Shaping a nanobody to an ArnR1-like winged helix protein

A glutamate on one of the target's helices is the landmark of this site, with a stretch of the nanobody's CDR3 loop hydrogen-bonding to it through the backbone. The target is an ArnR1-like winged helix-turn-helix domain-containing protein from the TACK group of archaea, possibly just one domain of it. Every structure and binding effect here is computed, and none is an experimental measurement.

Target sequence: MTKYRTRLQIIAEILEIVREGAKKTHIMYQANLSYKLLVKYLNEVLECGLVRVNKEDCYVVAPKGKKFLKRFNSYEERRDHVKDELKMVKEEKALLEQMYTNSRADTSQKAKFAKKSLDIR

Starting nanobody: DVQLVESGGGLVQAGGSLRLSCAASGFTFSRYAMYWGRQAPGKGREWVSGINGDGDRTAYASSVKGRFTISRDNAKNTLYLQMNNLKPEDTALYYCVKKNLYYALSPNLSDDNAYWGQGTQVTVSS

Backbone model:
Amino acid sequence: MTKYRTRLQIIAEILEIVREGAKKTHIMYQANLSYKLLVKYLNEVLECGLVRVNKEDCYVVAPKGKKFLKRFNSYEERRDHVKDELKMVKEEKALLEQMYTNSRADTSQKAKFAKKSLDIR
Amino acid sequence: DVQLVESGGGLVQAGGSLRLSCAASGFTFSRYAMYWGRQAPGKGREWVSGINGDGDRTAYASSVKGRFTISRDNAKNTLYLQMNNLKPEDTALYYCVKKNLYYALSPNLSDDNAYWGQGTQVTVSS
Repeated sequence: MTKYRTRLQIIAEILEIVREGAKKTHIMYQANLSYKLLVKYLNEVLECGLVRVNKEDCYVVAPKGKKFLKRFNSYEERRDHVKDELKMVKEEKALLEQMYTNSRADTSQKAKFAKKSLDIR
Repeated sequence: DVQLVESGGGLVQAGGSLRLSCAASGFTFSRYAMYWGRQAPGKGREWVSGINGDGDRTAYASSVKGRFTISRDNAKNTLYLQMNNLKPEDTALYYCVKKNLYYALSPNLSDDNAYWGQGTQVTVSS
């Protein structure tokens, strides 16, 4: 799949899948991971103490993993908020550039490159 | 801020159909899996269906499989639930649910990892 997940997103999805316990193959299917990536991420979350293995050989989220998941949810919310603010700033900049360019366009039809703009270069 | 606004509920006779919609705003819709949950009177919350961020994987509770179809339109930031062959047991308040997951379609709807809409009432009379 060309749509990509960040490393933190993949870890969060593994932690969610193993909240009630899951075997390796179930995690691989639910998180849509190749076997190689699954093994890599499982080793990482085990070493970090985010996940543990119970007596039935199921992966289960550890208390540290539950805390990680809550912090990850807050992080995603804040990241989306910042992205929205950045988009609004870019839109405001584009409107200012259009106001300047449109005034120049109103006085000259030859100014096709006038929309090169005042971006920050 | 995340906003989820459900619509399309109503009163319908058994065997009938309804289509629920959920308008989403305040986040990048296509990045996240979306879910439908429901709560019948006097019962706990029940997971109904889920769809991954790009819409190519779906999952259903056994009680609705074959009758309900989840879909999404990422260009319109809208989640849908087509409900066919409705039964009185489907009577519930239906919730649009967002989790900060892209691909995983876990039936776990715990509040510590989910955002819920206010719900739209579906009532199926016999």

Numbering runs straight along each chain and follows no antibody scheme. The landmark is target Glu13, and the acidic Glu16, Glu76, Glu77 and Asp80 also lie on helices at the site. Each candidate makes swaps in the template, the best binder so far, and is compared with it.

Problem: Does Tyr32→Asn + Asp54→Tyr make the binder–target association less stable?

Solution: Yes, predicted association is far less stable, and no reliable pose emerges. In CDR1, Tyr32 hydrogen-bonds to target Glu76 and Asp80, while Asp54 in CDR2 only grazes target Met1 and Lys3. The shorter Asn may not reach the acids, though the added bulk at 54 could also be responsible.

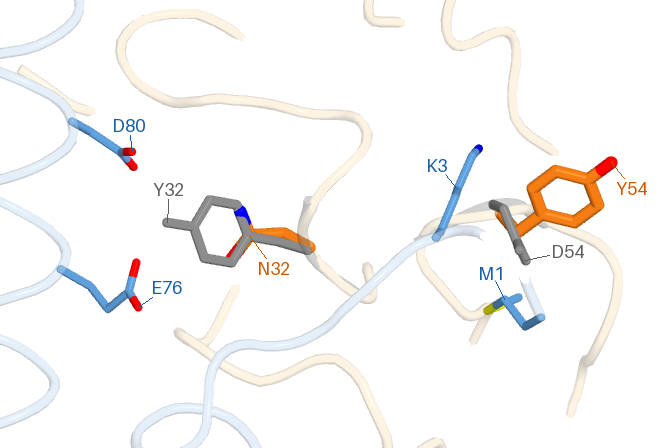
Tyr32→Asn + Asp54→Tyr laid onto the template's pose near target Met1, Lys3, Glu76 and Asp80, with old side chains gray, new ones orange and target residues blue. The close-ups each come from a single predicted structure, whose polar contacts are dashed; the description keeps to bonds found in a majority of the models.

Problem: Which direction does affinity move with Lys99→Gly + Leu101→Tyr?

Solution: Sharply downward in the prediction, with no trustworthy pose. In the template's CDR3, Lys99 forms a salt bridge with target Glu16, and Leu101 rests against target Glu13 and Glu16. Gly removes the charge and Tyr adds a polar ring, so either could be costly.

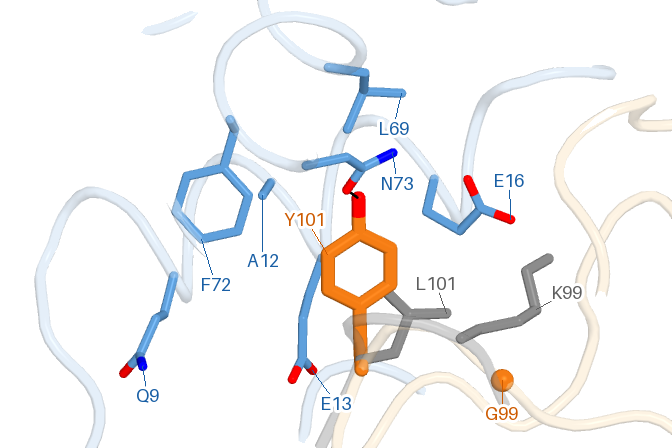
Lys99→Gly + Leu101→Tyr near target Ala12, Glu13, Glu16 and Phe72.

Problem: What is the call on Arg31→Leu: keep, cut or indifferent?

Solution: Cut; predicted binding is far worse, and the binder finds no convincing position. Arg31 in CDR1 forms salt bridges with target Glu76 and Asp80, despite the like charges of target Arg79 and Lys83 nearby. A hydrophobic side chain probably has little to offer such a charged patch.

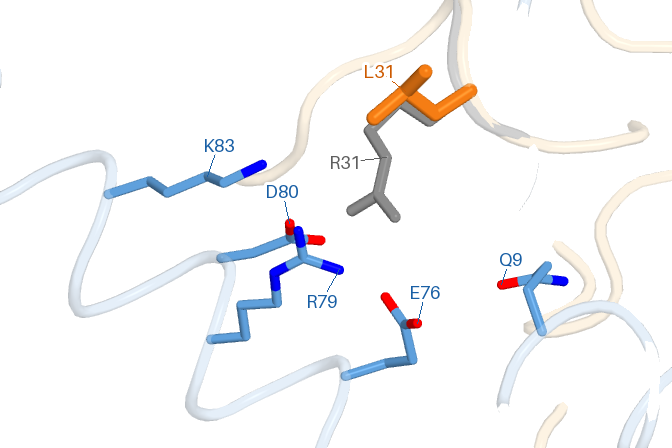
Arg31→Leu laid onto the template's pose near target Glu76, Arg79, Asp80 and Lys83.

Problem: After Gly26→Lys + Lys99→His + Ala104→Thr, does the binder attach better?

Solution: No, it is predicted to attach far less well, with its placement uncertain. Gly26 in CDR1 has no lasting target contact, while Ala104 in CDR3 lies against target Glu13 and Ile17. His is shorter than Lys and mostly neutral, so it would probably weaken the bridge to target Glu16, but the swaps cannot be judged separately.

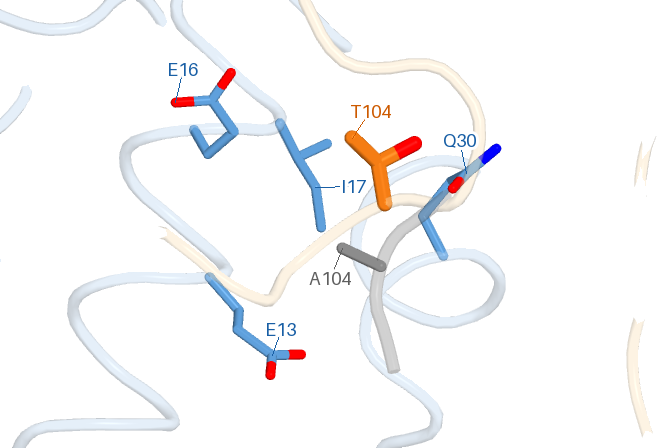
Ala104→Thr laid onto the template's pose near target Glu13, Glu16, Ile17 and Gln30.

Problem: Say we build in Asn100→Ile + Asn113→Gln. Gain, loss or no real change?

Solution: A large predicted loss, without a dependable pose. Both CDR3 asparagines hydrogen-bond to target Asn73, and Asn113 also reaches target Glu16. Ile has no polar side-chain atoms and Gln holds its amide farther out, so either might disrupt this network.

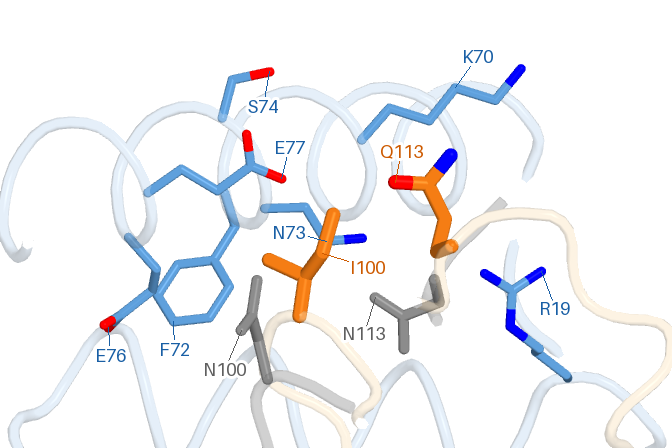
Asn100→Ile + Asn113→Gln laid onto the template's pose near target Phe72, Asn73 and Glu76.

Problem: Does Asn100→Asp destabilize the association?

Solution: Yes, severely in the model, which no longer settles on a pose. Asn100 bonds to the side chain and backbone of target Asn73 and leans on target Glu76. Asp has nearly the same shape, so the likely trouble is losing a hydrogen-bond donor and placing negative charge beside a glutamate.

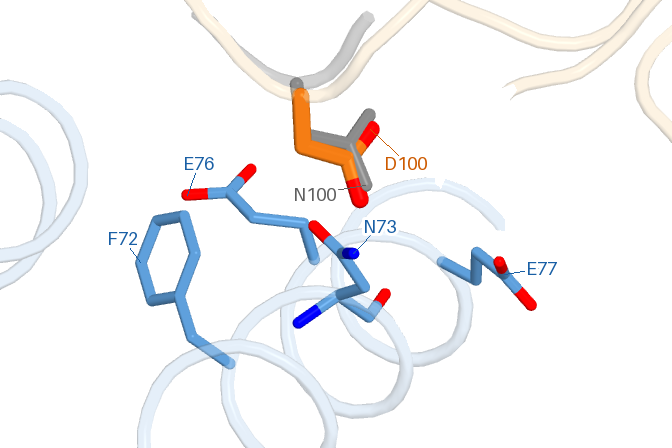
Asn100→Asp laid onto the template's pose near target Asn73, Glu76 and Glu77.

Problem: Which way does affinity go with Arg57→Trp + Asn100→His + Ser110→Glu?

Solution: Far downward, as computed, and the docking is unreliable. Arg57 in CDR2 only brushes target Tyr29 and Gln30, and Ser110 in CDR3 has no consistent contact. That makes His a natural suspect, since its ring may fit poorly by target Asn73, though the other swaps are not cleared.

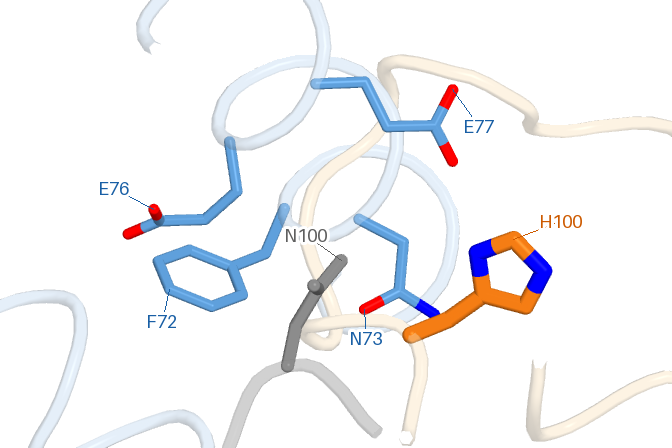
Asn100→His laid onto the template's pose near target Phe72, Asn73 and Glu76.

Problem: Keep, cut or indifferent on Tyr115→Arg?

Solution: Keep; predicted binding improves. At the end of CDR3, a hydrogen bond from Tyr115 to target Glu77 becomes a salt bridge, and binder Tyr32 gains packing against target Glu76. A long, positive side chain appears to suit this acidic helix face. This candidate becomes the template.

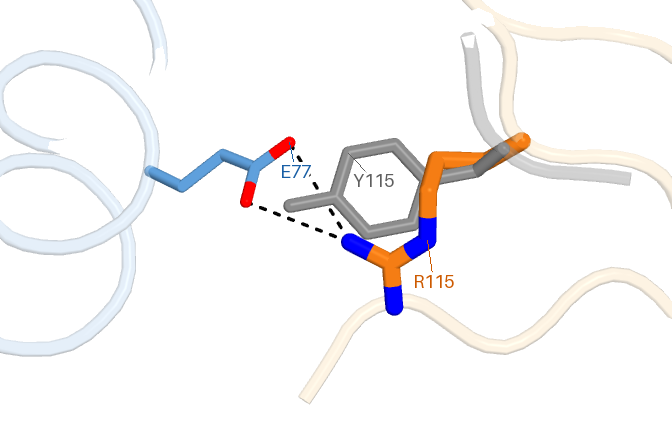
Tyr115→Arg beside target Glu77.

Problem: Does the binder attach better after Arg31→Asn + Tyr32→Arg + Arg57→His?

Solution: No, it is predicted to attach less well. Arg32 forms salt bridges with target Glu76 and Asp80, replacing Tyr's hydrogen bonds and packing, but Asn31 and His57 make no lasting contact. In this template, Arg57 bonds to the backbone of target Tyr29 and rests on target Asn32. Binder residues 104 and 105 also lose backbone bonds to target Gln30. These losses seem to outweigh the new bridges and smaller gains elsewhere, so the template stands.

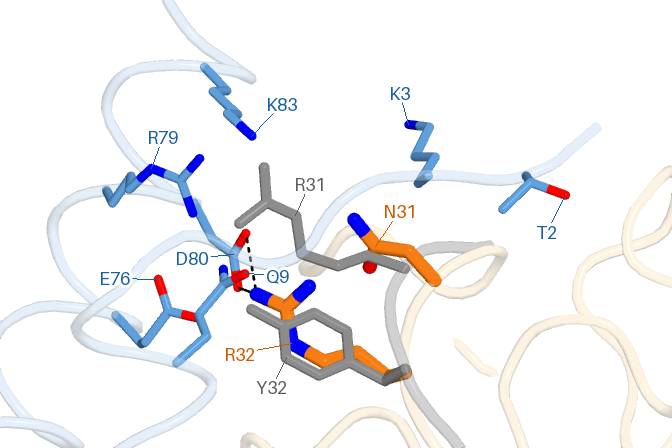
Arg31→Asn + Tyr32→Arg near target Glu76, Arg79, Asp80 and Lys83.

Problem: Suppose we make Leu101→Tyr alone. Gain, loss or no real change?

Solution: A heavy predicted loss, with no credible pose. This swap is damaging even with Lys99 intact. Leu101 lies against target Glu13 and Glu16, and the Tyr hydroxyl may reach too far or be awkward to bury there.

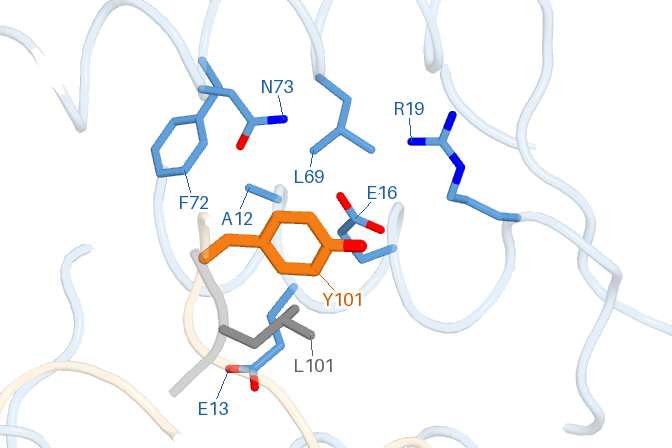
Leu101→Tyr laid onto the template's pose near target Ala12, Glu13, Glu16 and Phe72.

Problem: Does Gly53→Ala + Asn100→Arg + Arg115→Tyr make the association less stable?

Solution: Yes, much less stable in the prediction, and the pose is unresolved. Gly53 in CDR2 makes no regular contact, and Tyr115 gives up the bridge to target Glu77. The starting binder docks with Tyr115, however, so suspicion falls elsewhere, chiefly on Arg100, which may be too long for the spot by target Asn73.

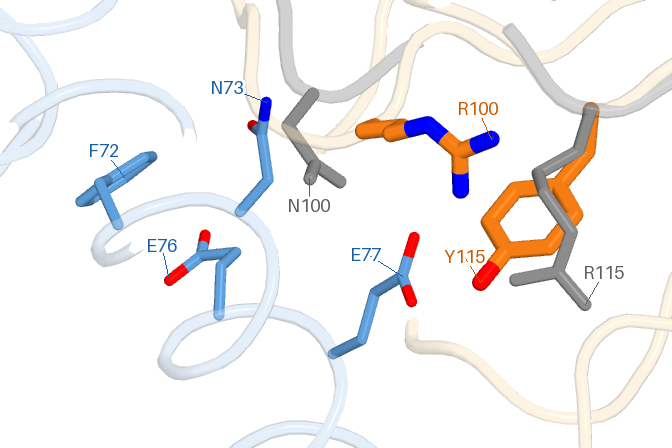
Asn100→Arg + Arg115→Tyr laid onto the template's pose near target Asn73, Glu76 and Glu77.

Problem: Where does affinity move with Asn100→Arg + Leu101→Tyr + Tyr103→Phe?

Solution: Steeply downward in the model, with no secure placement. Tyr103 in CDR3 packs against target Arg5 and Asn32, and its backbone bonds to target Glu13. Tyr101 is harmful alone and Asn100 is replaced too, so we learn little about removing the hydroxyl at 103.

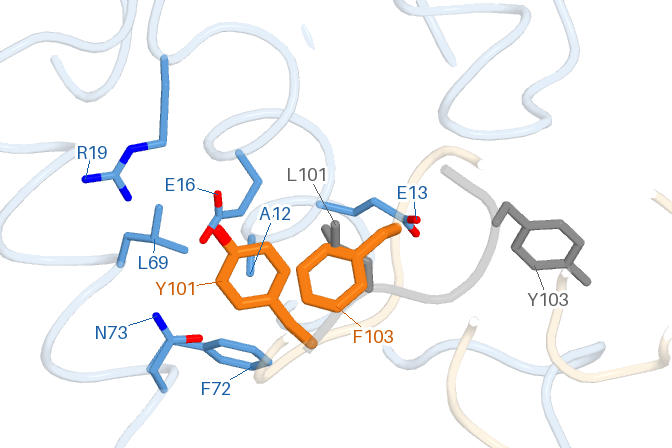
Leu101→Tyr + Tyr103→Phe laid onto the template's pose near target Ala12, Glu13, Glu16 and Phe72.

Problem: What is the verdict on Ala104→Leu + Asn113→Gly: keep, cut or indifferent?

Solution: Keep; computed binding improves. Leu104 retains the backbone bond to target Glu13 and packs against target Glu16, Ile17 and Gln30, though the backbone bond to Gln30 goes. Gly113 gives up hydrogen bonds to target Glu16 and Asn73. Nearby, binder Tyr103 gains a hydrogen bond to target Asn32, while binder Tyr102 loses some contacts and picks up target Tyr4. Fuller packing at 104 is a plausible explanation, but neither swap is tested alone. Both enter the template.

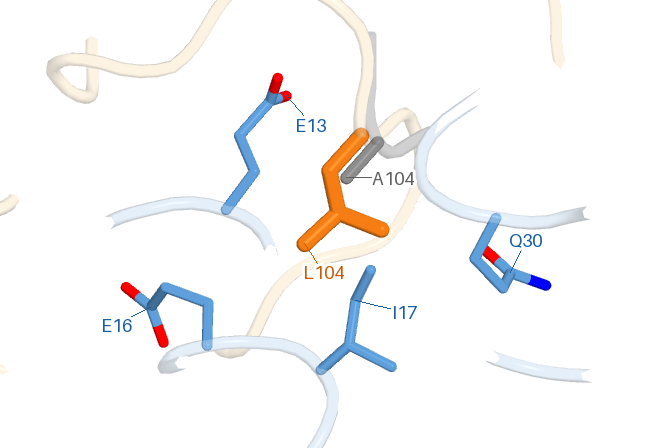
Ala104→Leu among target Glu13, Glu16, Ile17 and Gln30.

Problem: In this template, does Arg31→Leu help the binder attach?

Solution: No, predicted attachment is far weaker, and the binder shifts position. Arg31's salt bridge to target Glu76 and backbone bond to target Gln9 give way to glancing contact with target Tyr4 and Gln9. Binder Phe27 and Tyr32 also lose contacts with target Asp80, suggesting that Arg31 helps hold CDR1 against the acidic helix.

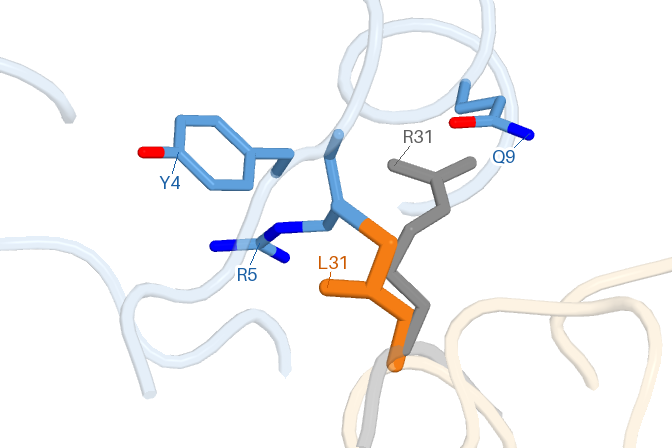
Arg31→Leu near target Tyr4, Arg5 and Gln9, with the old binder laid onto the new pose.

Problem: Say we introduce Leu101→Asn + Tyr103→Thr. Gain, loss or no real change?

Solution: A major predicted loss, leaving the pose undetermined. Leu101 covers target Glu13 and Glu16, while Tyr103 spans target Arg5, Ala31 and Asn32. Both replacements are small and polar, and probably remove packing on either side of the loop's backbone bonds to Glu13.

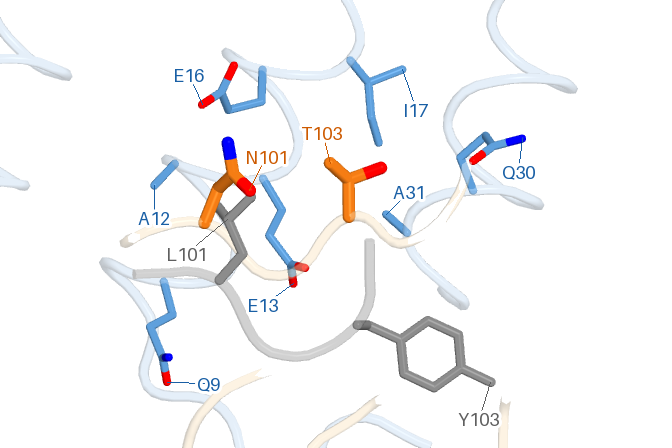
Leu101→Asn + Tyr103→Thr laid onto the template's pose near target Glu13, Glu16 and Ala31.

Problem: Is the association less stable with Leu101→Tyr + Tyr102→Phe + Tyr103→Leu?

Solution: Yes, far less stable as modelled, with no well-defined pose. Tyr102 in CDR3 rests on target Tyr4 and Arg5, and Leu103 cannot make Tyr's side-chain hydrogen bond to target Asn32. Tyr101 could account for the drop by itself, so the other swaps remain hard to judge.

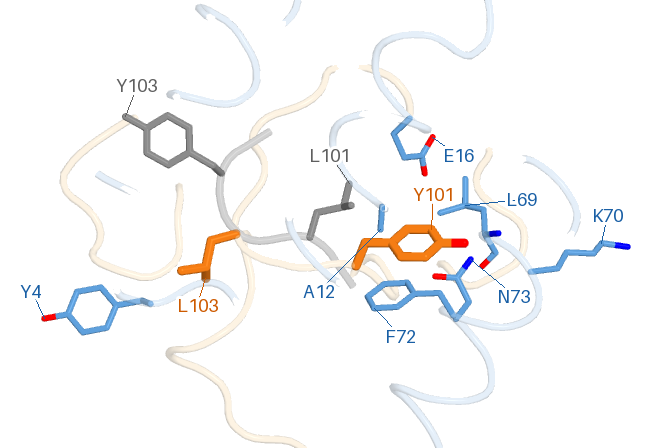
Leu101→Tyr + Tyr103→Leu laid onto the template's pose near target Tyr4, Ala12, Glu16 and Phe72.

Problem: Which direction does affinity take with Asp111→Ile?

Solution: Nowhere much; predicted affinity stays put. Asp111 in CDR3 forms a salt bridge with target Arg19 but sits near the like charge of target Glu16. Ile loses both the attraction and the repulsion and packs against Arg19, apparently an even trade. The template keeps Asp.

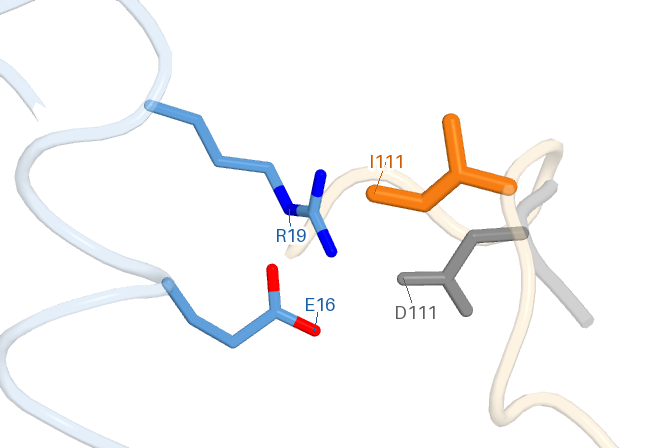
Asp111→Ile near target Glu16 and Arg19.

Problem: Keep, cut or indifferent on Asp54→Gln + Leu101→Phe + Asp111→Ile?

Solution: Keep; predicted binding improves, and these swaps enter the template. Phe101 preserves Leu's packing on target Glu13 and Glu16 and extends it to target Ala12 and Phe72. Gln54 rests on target Met1, where Asp only skimmed target Tyr4, and Ile111 again lies against target Arg19. In CDR1, Arg31 moves its bridge from target Glu76 to Asp80, and Thr28 gains hydrogen bonds to Asp80 as Phe27 and Tyr32 lose contacts there.

Ile111 is neutral alone, which points toward Phe101, Gln54 or the combination. The contrast with Tyr101 suggests that this spot accepts a ring but not its hydroxyl, although the other residues differ between those candidates.

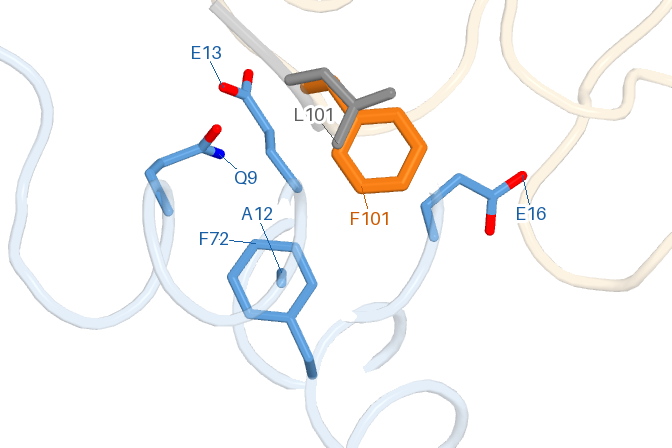
Leu101→Phe among target Ala12, Glu13, Glu16 and Phe72.

That candidate is the best overall, with a confidently modelled interface and far better predicted binding than the start. It carries Asp54→Gln + Leu101→Phe + Ala104→Leu + Asp111→Ile + Asn113→Gly + Tyr115→Arg.

Final nanobody: DVQLVESGGGLVQAGGSLRLSCAASGFTFSRYAMYWGRQAPGKGREWVSGINGQGDRTAYASSVKGRFTISRDNAKNTLYLQMNNLKPEDTALYYCVKKNFYYLLSPNLSIDGARWGQGTQVTVSS

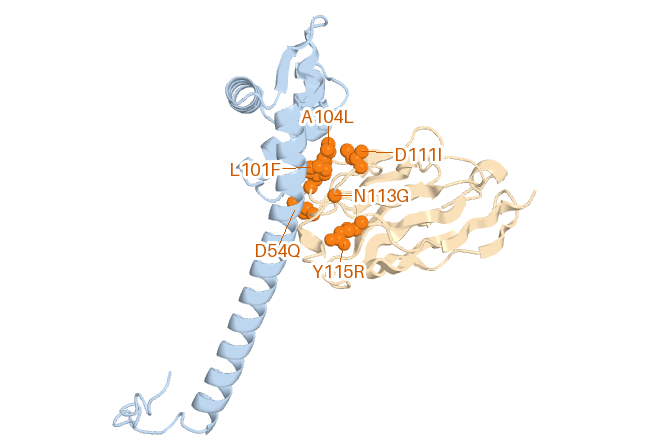
The final complex, with the target pale blue, the binder pale orange and side chains that differ from the start as orange spheres.

The predictions favor a CDR3 whose backbone at 102 to 104 holds target Glu13, flanked by substantial nonpolar side chains: Phe101 toward target Ala12 and Phe72, and Leu104 toward target Ile17. Both arrive with other swaps, so their individual worth is inferred. Tyr102 and Tyr103 add packing against target Arg5, while position 100 appears to need a small, neutral amide beside target Asn73.

Around this core, the predictions favor positive charge facing the target's acids, with Arg31 at Glu76 or Asp80, Arg115 at Glu77 and, less directly tested, Lys99 at Glu16. Binder Tyr32 adds hydrogen bonding and packing on the acidic helix. Position 111 accepts Asp or Ile, and the best design does without a side chain at 113. The clearest things to avoid are Leu at 31, Asp at 100 and Tyr at 101, each enough alone to cause a large drop in predicted binding.